User: The target is the CZB domain-containing protein from Anoxybacillus, and the binder is a nanobody.
Target sequence: MIVGYETVRPEDVASHYQCRLGKWYFDEQTKKQLQGTPAYEKLNAPHERVHIAAKKAAEAYAKGDLKGAEAQLIELEQASIEVIRLIDELIEKVEKERTFETHLA
Starting binder sequence: EVQLLESGGGLVQPGGSLRLSCAASGRTSFLLYMAWFRQAPGKERELVSEIDIIGNAKYADSVKGRFTISRDNSKNTLYLQMNSLKPEDTAVYYCNASDALDFIGPEYWGQGTLVTVSS

Predicted starting complex, target first:
């Protein structure tokens, strides 16, 4: 899942702006719909942490610093868990609002 | 691991309608984007429509106004309502889904369902 960074060059690790989640997050339409929503607003920081940790793990592997790489993989896992939790929270809120609107119509 | 299974394809006359379904199974509901692609004989696979987890949809110009994509996150199911079908819409239609936490962009693909528009 998060292994394999020992074969990836640091410059090849995508930024959090360039991945699918980032493109969705920074899209104008997404911002218009979700700005002000706590889960959405909280999402950017741990998402950025995921990408920074991945890049730092790749950098550590390239230098032969296996302990440094391990520390960054731990950080990557922790940040990933937080991203998933926030996405689940966001989906639940969007689905709850859709259901509420249907009942009032 | 996610498995995608399409259904709803078939033979239809020009001007007709079909509704495609794609059931996602095997894991959690973190699929950020779901999409329909199609591939006509001898052509490259092309994006037909995509929809994100909050319901915002985008369409290829060739199907805009005729096709409607939707998803039901509670059932992990993707739909494509195809109206005013034309012979040019004849293709194998593929369901596609993208994980929210992909570092290289892992994608999942179904096996496809054939849509034939012919009189």
């Amino acid at each position: 899942m998060i292994v394999g960074y020992e074969t990836v060059r640091p410059e090849d690790v995508a930024s959090h702006y360039q991945c699918r989640l980032g493109k969705w997050y920074f899209d104008e339409q997404t911002k218009k719909q979700l700005q002000g929503t706590p889960a959405y607003e909280k999402l950017n920081a741990p998402h950025e942490r995921v990408h920074i940790a991945a890049k730092k793990a790749a950098e550590a592997y390239a230098k032969g610093d296996l302990k440094g790489a391990e520390a960054q993989l731990i950080e990557l896992e922790q940040a990933s868990i937080e991203v998933i939790r926030l996405i689940d929270e966001l989906i639940e809120k969007v689905e709850k609002e859709r259901t509420f609107e249907t009942h009032l119509a | 691991e996610v498995q995608l299974l399409e259904s709803g394809g078939g033979l239809v006359q020009p001007g007709g309608s079909l509704r495609l379904s794609c059931a996602a199974s095997g894991r959690t509901s973190f699929l950020l984007y779901m999409a329909w692609f199609r591939q006509a004989p001898g052509k490259e696979r092309e994006l037909v429509s995509e929809i994100d987890i909050i319901g915002n949809a985008k369409y290829a110009d060739s199907v805009k106004g005729r096709f409607t994509i939707s998803r039901d996150n509670s059932k992990n199911t993707l739909y494509l309502q195809m109206n005013s079908l034309k012979p040019e819409d004849t293709a194998v239609y593929y369901c596609n889904a993208s994980d929210a936490l992909d570092f290289i962009g892992p994608e999942y693909w179904g096996q496809g369902t054939l849509v034939t528009v012919s009189s």
Nobody has measured binding here; the structures and the effects of every mutation are computed by a predictive model.

The starting design is the first reference. Its Ser98, in CDR3, hydrogen-bonds to the target's Arg20 and rests against it. Would S98D be expected to raise or lower binding?

Model: Neither; predicted binding stays about level, so the reference keeps Ser98. Numbering simply runs along each chain. The new Asp98 forms a salt bridge with target Arg20 in the model. Opposite charges suit each other, but this one probably just replaces a contact that already worked.

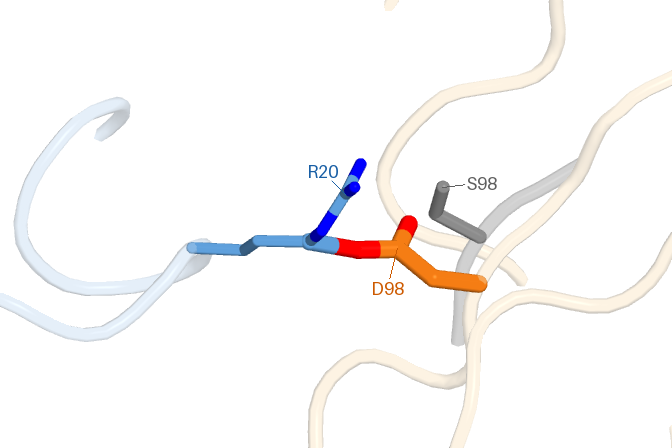
Close-up of S98D, with the old side chain gray, the new one orange and the target's Arg20 blue. Each close-up shows one of several predicted models, with close polar atoms joined by dashes; a bond that most other predictions lack is treated as absent in the text.

User: Next, S29F/I54N. Ser29, in CDR1, makes only slight contact with target Ile91, while Ile54, in CDR2, sits against target Gln33, Leu34 and Val94. Is the double mutant worth pursuing?

Model: Not on this prediction: it is expected to bind worse, and the reference is unchanged. The model doesn't settle on a reliable placement, so there are no new contacts to read. Polar Asn54 probably suits the nonpolar Leu34 and Val94 poorly, but this round can't separate the two mutations.

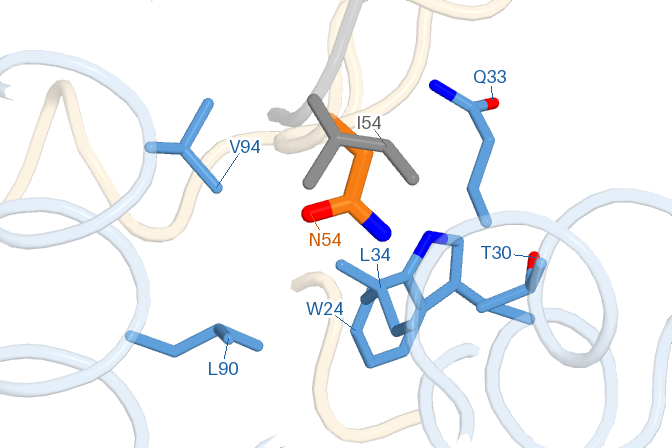
Close-up of I54N, the variant laid onto the earlier design's pose, near target Trp24, Gln33, Leu34 and Val94.

User: Does I53Y/S98D strengthen or weaken the predicted complex? Ile53, in CDR2, touches target Trp24 and Ile91; Ser98 still bonds to Arg20.

Model: It strengthens it, by prediction, and both mutations enter the reference. Tyr53 now lies against target Arg20, Leu21 and Trp24, and Asp98 forms its salt bridge with Arg20. The binder shifts, and its Leu32 trades Arg20, Leu21 and Trp24 for Ile87. Since S98D alone changed little, the gain likely depends on Tyr53, whose aromatic ring suits Trp24, alone or together with Asp98.

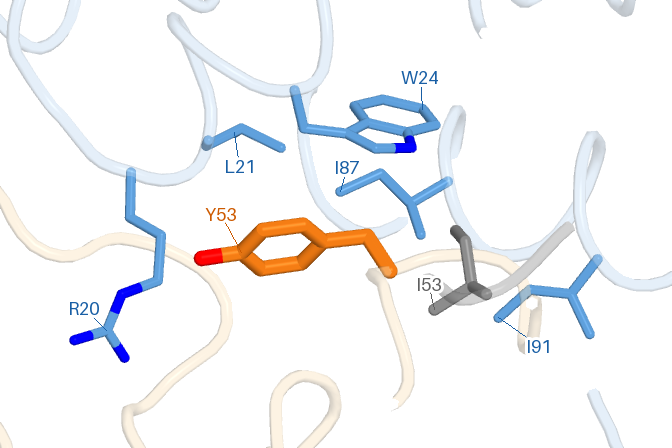
Close-up of I53Y, with target Arg20, Leu21, Trp24, Ile87 and Ile91.

User: In this new reference, Ile54 touches target Trp24 and Leu34. What's the predicted binding outcome of I54Y?

Model: A large reduction, so Ile54 stays. The variant has no dependable modelled placement, and its contacts can't be listed. A likely reason is size: Tyr is much bulkier than Ile, and partly polar.

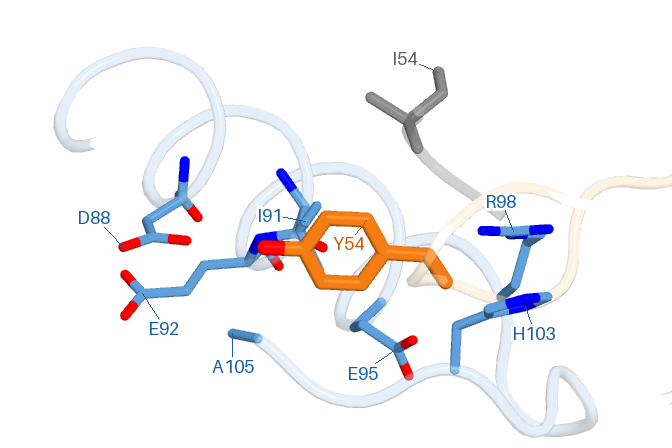
Close-up of I54Y, the variant laid onto the earlier design's pose, near target Ile91, Glu95, Arg98 and His103.

User: Gly55, the next CDR2 residue, only grazes target Arg98. Is G55P predicted to make a better or a worse binder?

Model: A much worse one, according to the prediction; the reference keeps Gly55. Again the model gives no trustworthy pose. Pro is far more rigid than Gly, so it may prevent the loop from taking the shape it needs.

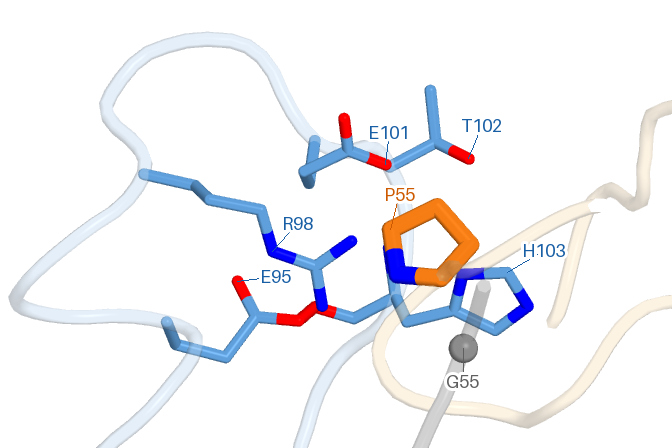
Close-up of G55P, the variant laid onto the earlier design's pose, near target Glu95, Arg98, Glu101 and His103.

User: Back to Ile54, against target Trp24 and Leu34. Tell me what I54F is predicted to do to affinity.

Model: It lowers it, in the model's estimate, though less drastically than I54Y did. The reference holds. The placement is uncertain here too. Phe is nonpolar like Ile, so greasiness alone doesn't seem to be enough; the bulk of an aromatic ring is the likelier problem.

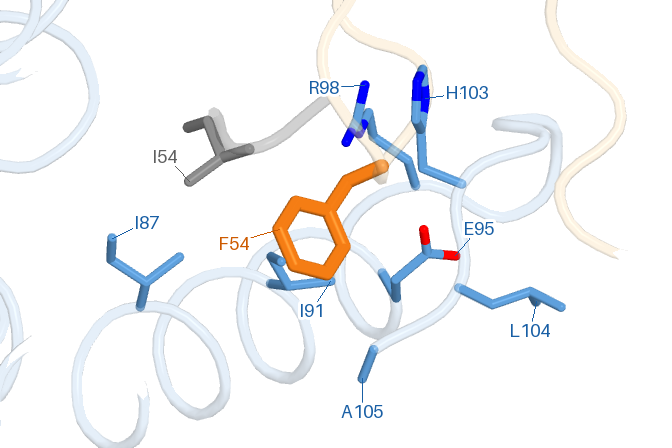
Close-up of I54F, the variant laid onto the earlier design's pose, near target Ile87, Ile91, Glu95 and Arg98.

User: Now G105N/E107D, in CDR3. Gly105 has no lasting contact with the target, while Glu107 forms a salt bridge with target Arg20. Would this pair be expected to raise or lower binding?

Model: The prediction is a drop in binding, so neither mutation is kept. Asn105 gains no steady contact, and Asp107 hardly reaches Arg20. Asp carries the same charge as Glu on a shorter side chain, which may explain the lost salt bridge. The pose also moves, with Tyr53 giving up target Leu21 and Trp24, so the blame can't be assigned to one mutation.

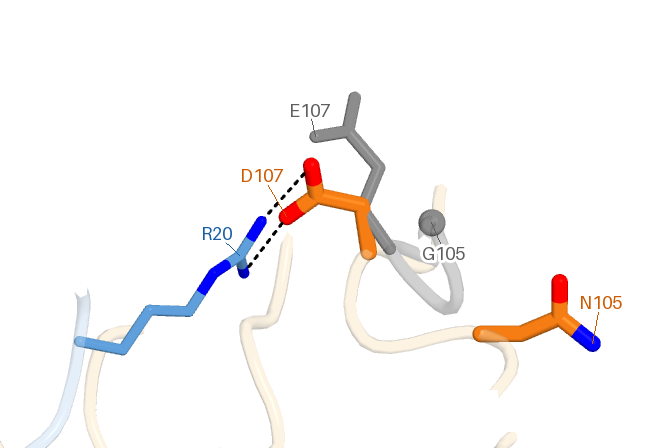
Close-up of G105N/E107D, the old binder laid onto the new pose, with target Arg20.

User: Is F103V worth pursuing? Phe103, in CDR3, rests on target Tyr5 and Ala54.

Model: Yes, it is predicted to bind better, and Val103 joins the reference. Val103 touches target His51 and Ala54. With the accompanying shift, the binder's Leu31 reaches Ile87, Ala100 reaches Leu21 and Ile104 reaches Gly4, while Leu32 leaves Ile87. The smaller side chain may let the neighboring residues settle closer.

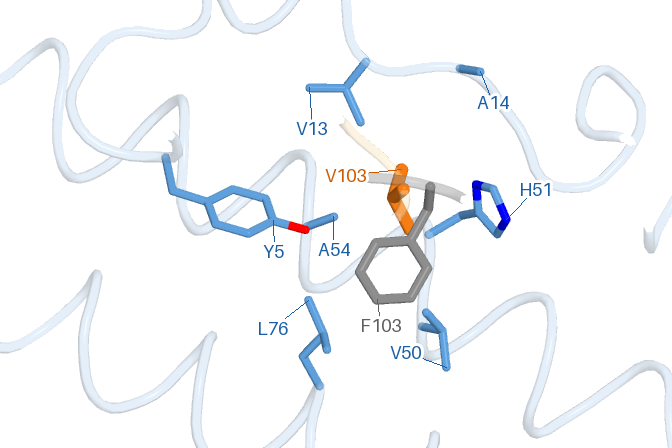
Close-up of F103V, with target Tyr5, Val50, His51 and Ala54.

User: Does Y33E/V103N strengthen or weaken the predicted complex? Tyr33, in CDR1, lies against target Arg20, and Val103 against His51 and Ala54.

Model: It weakens it badly, by prediction, and the reference stands. Glu33 has only marginal contact with Arg20 despite the opposite charge. Asn103 hydrogen-bonds to target Tyr5 but gives up His51 and Ala54. Losing an aromatic and a nonpolar contact together probably costs more than that one bond returns; the separate shares are unknown.

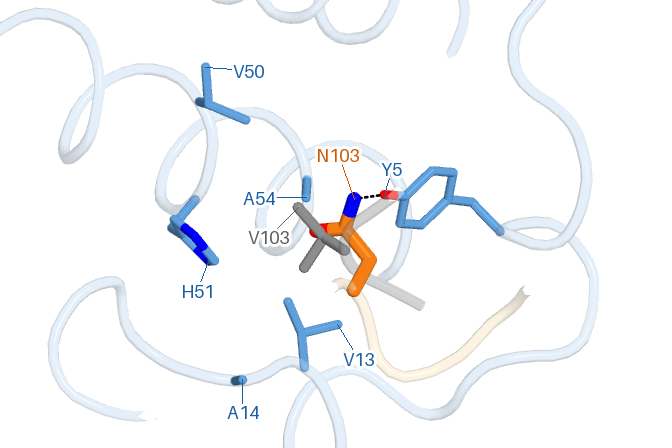
Close-up of V103N, with target Tyr5, Val50, His51 and Ala54.

User: What's the predicted outcome of G55S/V103I? Gly55 now makes a backbone hydrogen bond to target Arg98, and Val103 is as before.

Model: A reduction, so both residues stay as they were. Ser55 keeps the backbone bond to Arg98. Ile103 turns to target Leu21 and Val50, and the pose shifts: Ala100 loses Leu21 and Leu101 loses Val83, though Leu32 regains Ile87. The extra bulk of Ile may disturb the neighbors, but the pairing leaves that open.

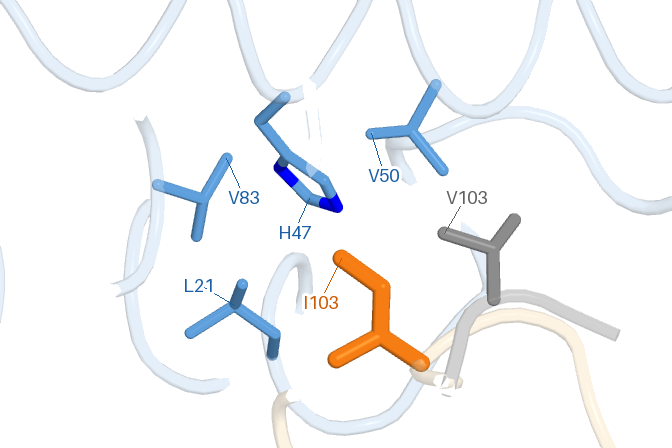
Close-up of V103I, the old binder laid onto the new pose, with target Leu21, His47, Val50 and Val83.

User: Would Y53L/I104T be expected to give a better or a worse binder? Tyr53 covers target Arg20, Leu21 and Trp24; Ile104, in CDR3, covers Gly4, Tyr5 and Val8.

Model: A far worse one is expected, and the reference doesn't change. Leu53 touches Trp24 and Ile91, and Thr104 keeps only Val8. Asn73 gains a hydrogen bond to target Glu95, evidently without rescuing the prediction. The likely cost is a lost aromatic ring, a more polar residue in a nonpolar spot, or both.

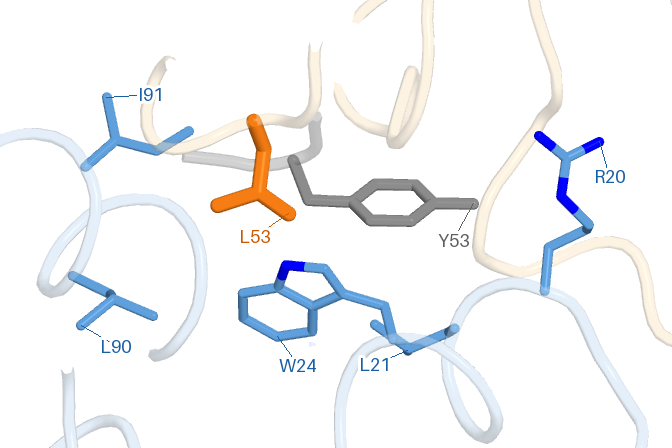
Close-up of Y53L, with target Arg20, Leu21, Trp24 and Ile91.

User: Tell me what D52H/Y53F is predicted to do to affinity. Asp52, in CDR2, hydrogen-bonds to target Trp24 and rests on it, beside Tyr53.

Model: It lowers it sharply, in prediction; neither mutation is adopted. His52 still touches Trp24 but loses the hydrogen bond. Phe53 keeps Trp24 and adds Ile87, Leu90 and Ile91, yet leaves Arg20 and Leu21. More nonpolar contact evidently doesn't compensate, and the lost bond is one plausible reason.

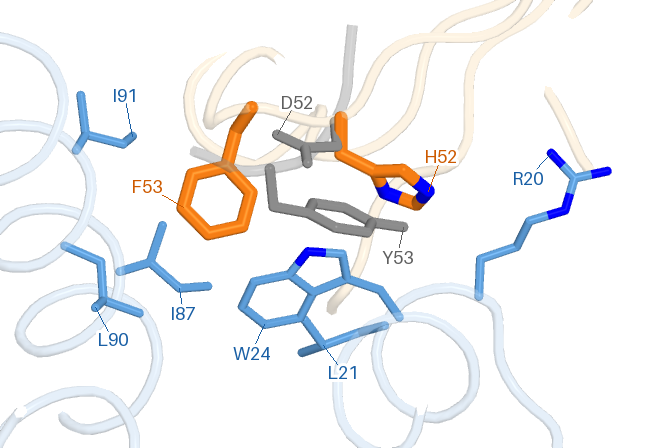
Close-up of D52H/Y53F, with target Arg20, Leu21, Trp24, Ile87 and Ile91.

User: Now S29F on its own. Ser29 has no steady contact with the target in this reference. Is it predicted to turn this into a better or a worse binder?

Model: A better one, and by a large margin, in the prediction; Phe29 joins the reference. Phe29 itself gains no steady target contact. Around it, Phe30 reaches target Ile91, Tyr53 hydrogen-bonds to the backbone of Leu21 and Ile54 reaches Val94, while Asp98 loses its salt bridge with Arg20. The effect may be indirect, through the loops, but the contacts don't fully explain its size.

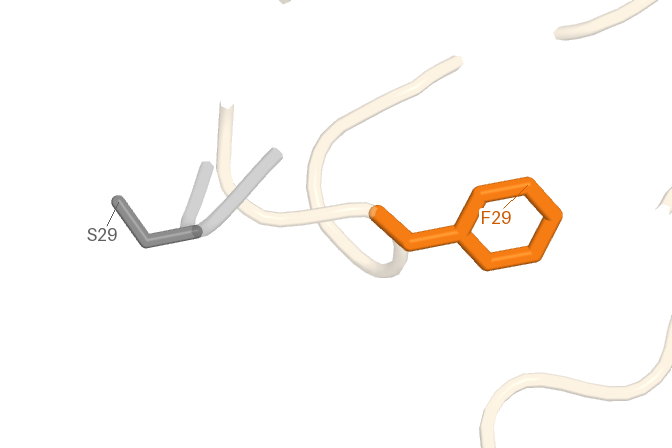
Close-up of S29F, the old binder laid onto the new pose, with no target residue near enough to be drawn.

User: Is I104V worth pursuing? Ile104 now touches target Gly4, Tyr5, Val8 and Val13.

Model: Not for binding, which is predicted to stay about the same, so Ile104 remains. Val104 keeps only Val13, but Val103 picks up Tyr5, Val13 and a backbone-to-backbone hydrogen bond with Ala14. Those gains probably offset the losses.

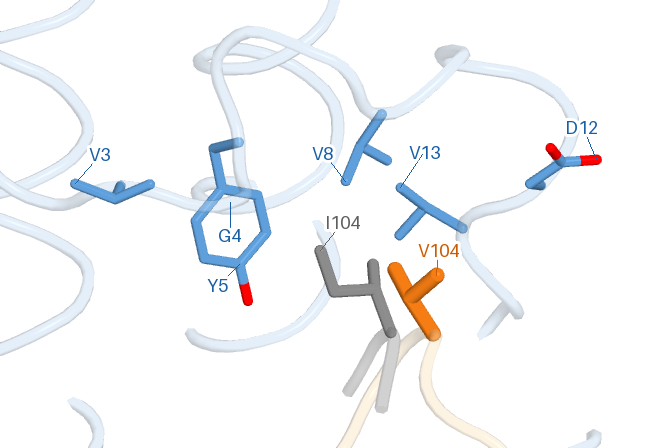
Close-up of I104V, with target Gly4, Tyr5, Val8 and Val13.

User: Does Y53M strengthen or weaken the predicted complex? Tyr53 now bonds to the backbone of target Leu21 and lies against Leu21 and Trp24.

Model: It weakens it greatly, the model predicts, and Tyr53 stays. Met53 retains only Trp24, and Ile104 loses Val13. Met is nonpolar but has neither an aromatic ring nor a hydroxyl, which likely explains much of the drop.

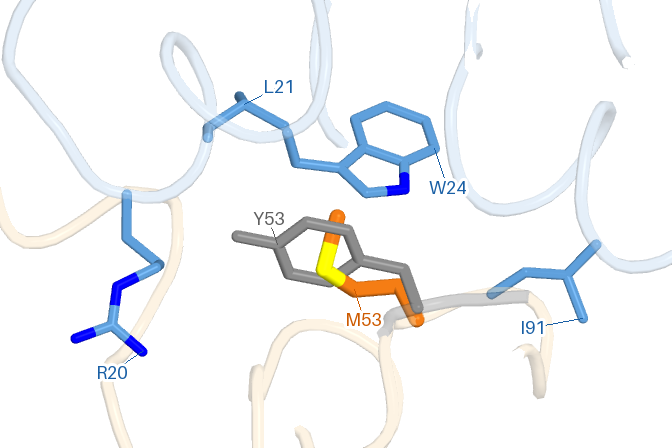
Close-up of Y53M, with target Arg20, Leu21, Trp24 and Ile91.

User: And the predicted outcome of Y53F, alone this time, from the same Tyr53 contacts?

Model: A reduction, though a milder one than with Met, and the reference stands. Phe53 still rests on Leu21 and Trp24 but can't make the hydrogen bond to Leu21's backbone. Val103 and Ile104 also rearrange, much as they did in I104V, which was roughly neutral. The missing hydroxyl is therefore the likeliest cause.

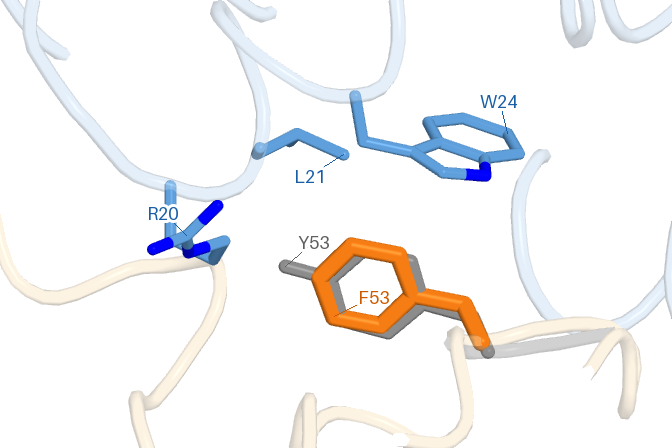
Close-up of Y53F, with target Arg20, Leu21 and Trp24.

User: Which design comes out best overall?

Model: The reference carrying S29F, I53Y, S98D and F103V, predicted to bind far better than the starting design.
Final binder sequence: EVQLLESGGGLVQPGGSLRLSCAASGRTFFLLYMAWFRQAPGKERELVSEIDYIGNAKYADSVKGRFTISRDNSKNTLYLQMNSLKPEDTAVYYCNADDALDVIGPEYWGQGTLVTVSS

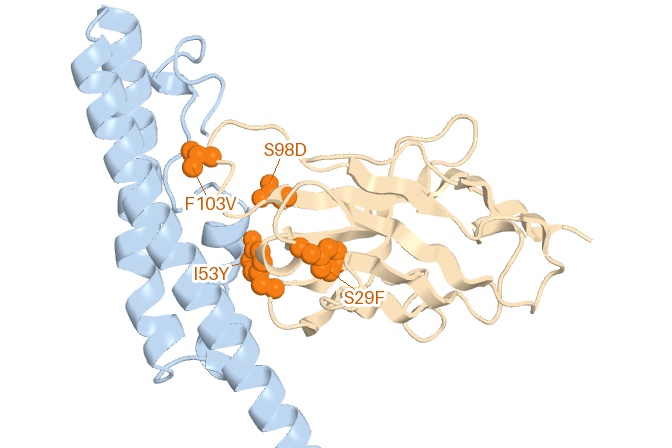
The whole final complex, target pale blue and binder pale orange, with the side chains that differ from the start as orange spheres.

User: So what does this target want from a binder?

Model: The predictions favor a CDR2 built around target Trp24. Position 53 wants Tyr, for both its ring and its hydroxyl: Phe falls short, Met falls much further, and Leu did badly in a pair. Position 54 wants Ile, against Trp24, Leu34, Leu90 and Val94; avoid Tyr and Phe, and probably Asn. Keep Asp52 for its hydrogen bond to Trp24, though His was tried only alongside Y53F. Keep Gly55 and avoid Pro there; Ser remains unresolved.

In CDR3, position 103 favors a compact nonpolar residue, Val over Phe, near His51 and Ala54; Ile and Asn fared poorly only in pairs. Position 104 accepts Ile or Val beside Tyr5, Val8 and Val13, while Thr is doubtful. Asp98 suits Arg20 but showed no clear benefit alone.

In CDR1, Phe29 helps without steady contact of its own, while Phe30 and Leu31 meet the nonpolar patch around Ile84 and Ile87. Tyr33 rests on Arg20 and Trp24, and replacing it with Glu looks unwise, though that too was tested only in a pair.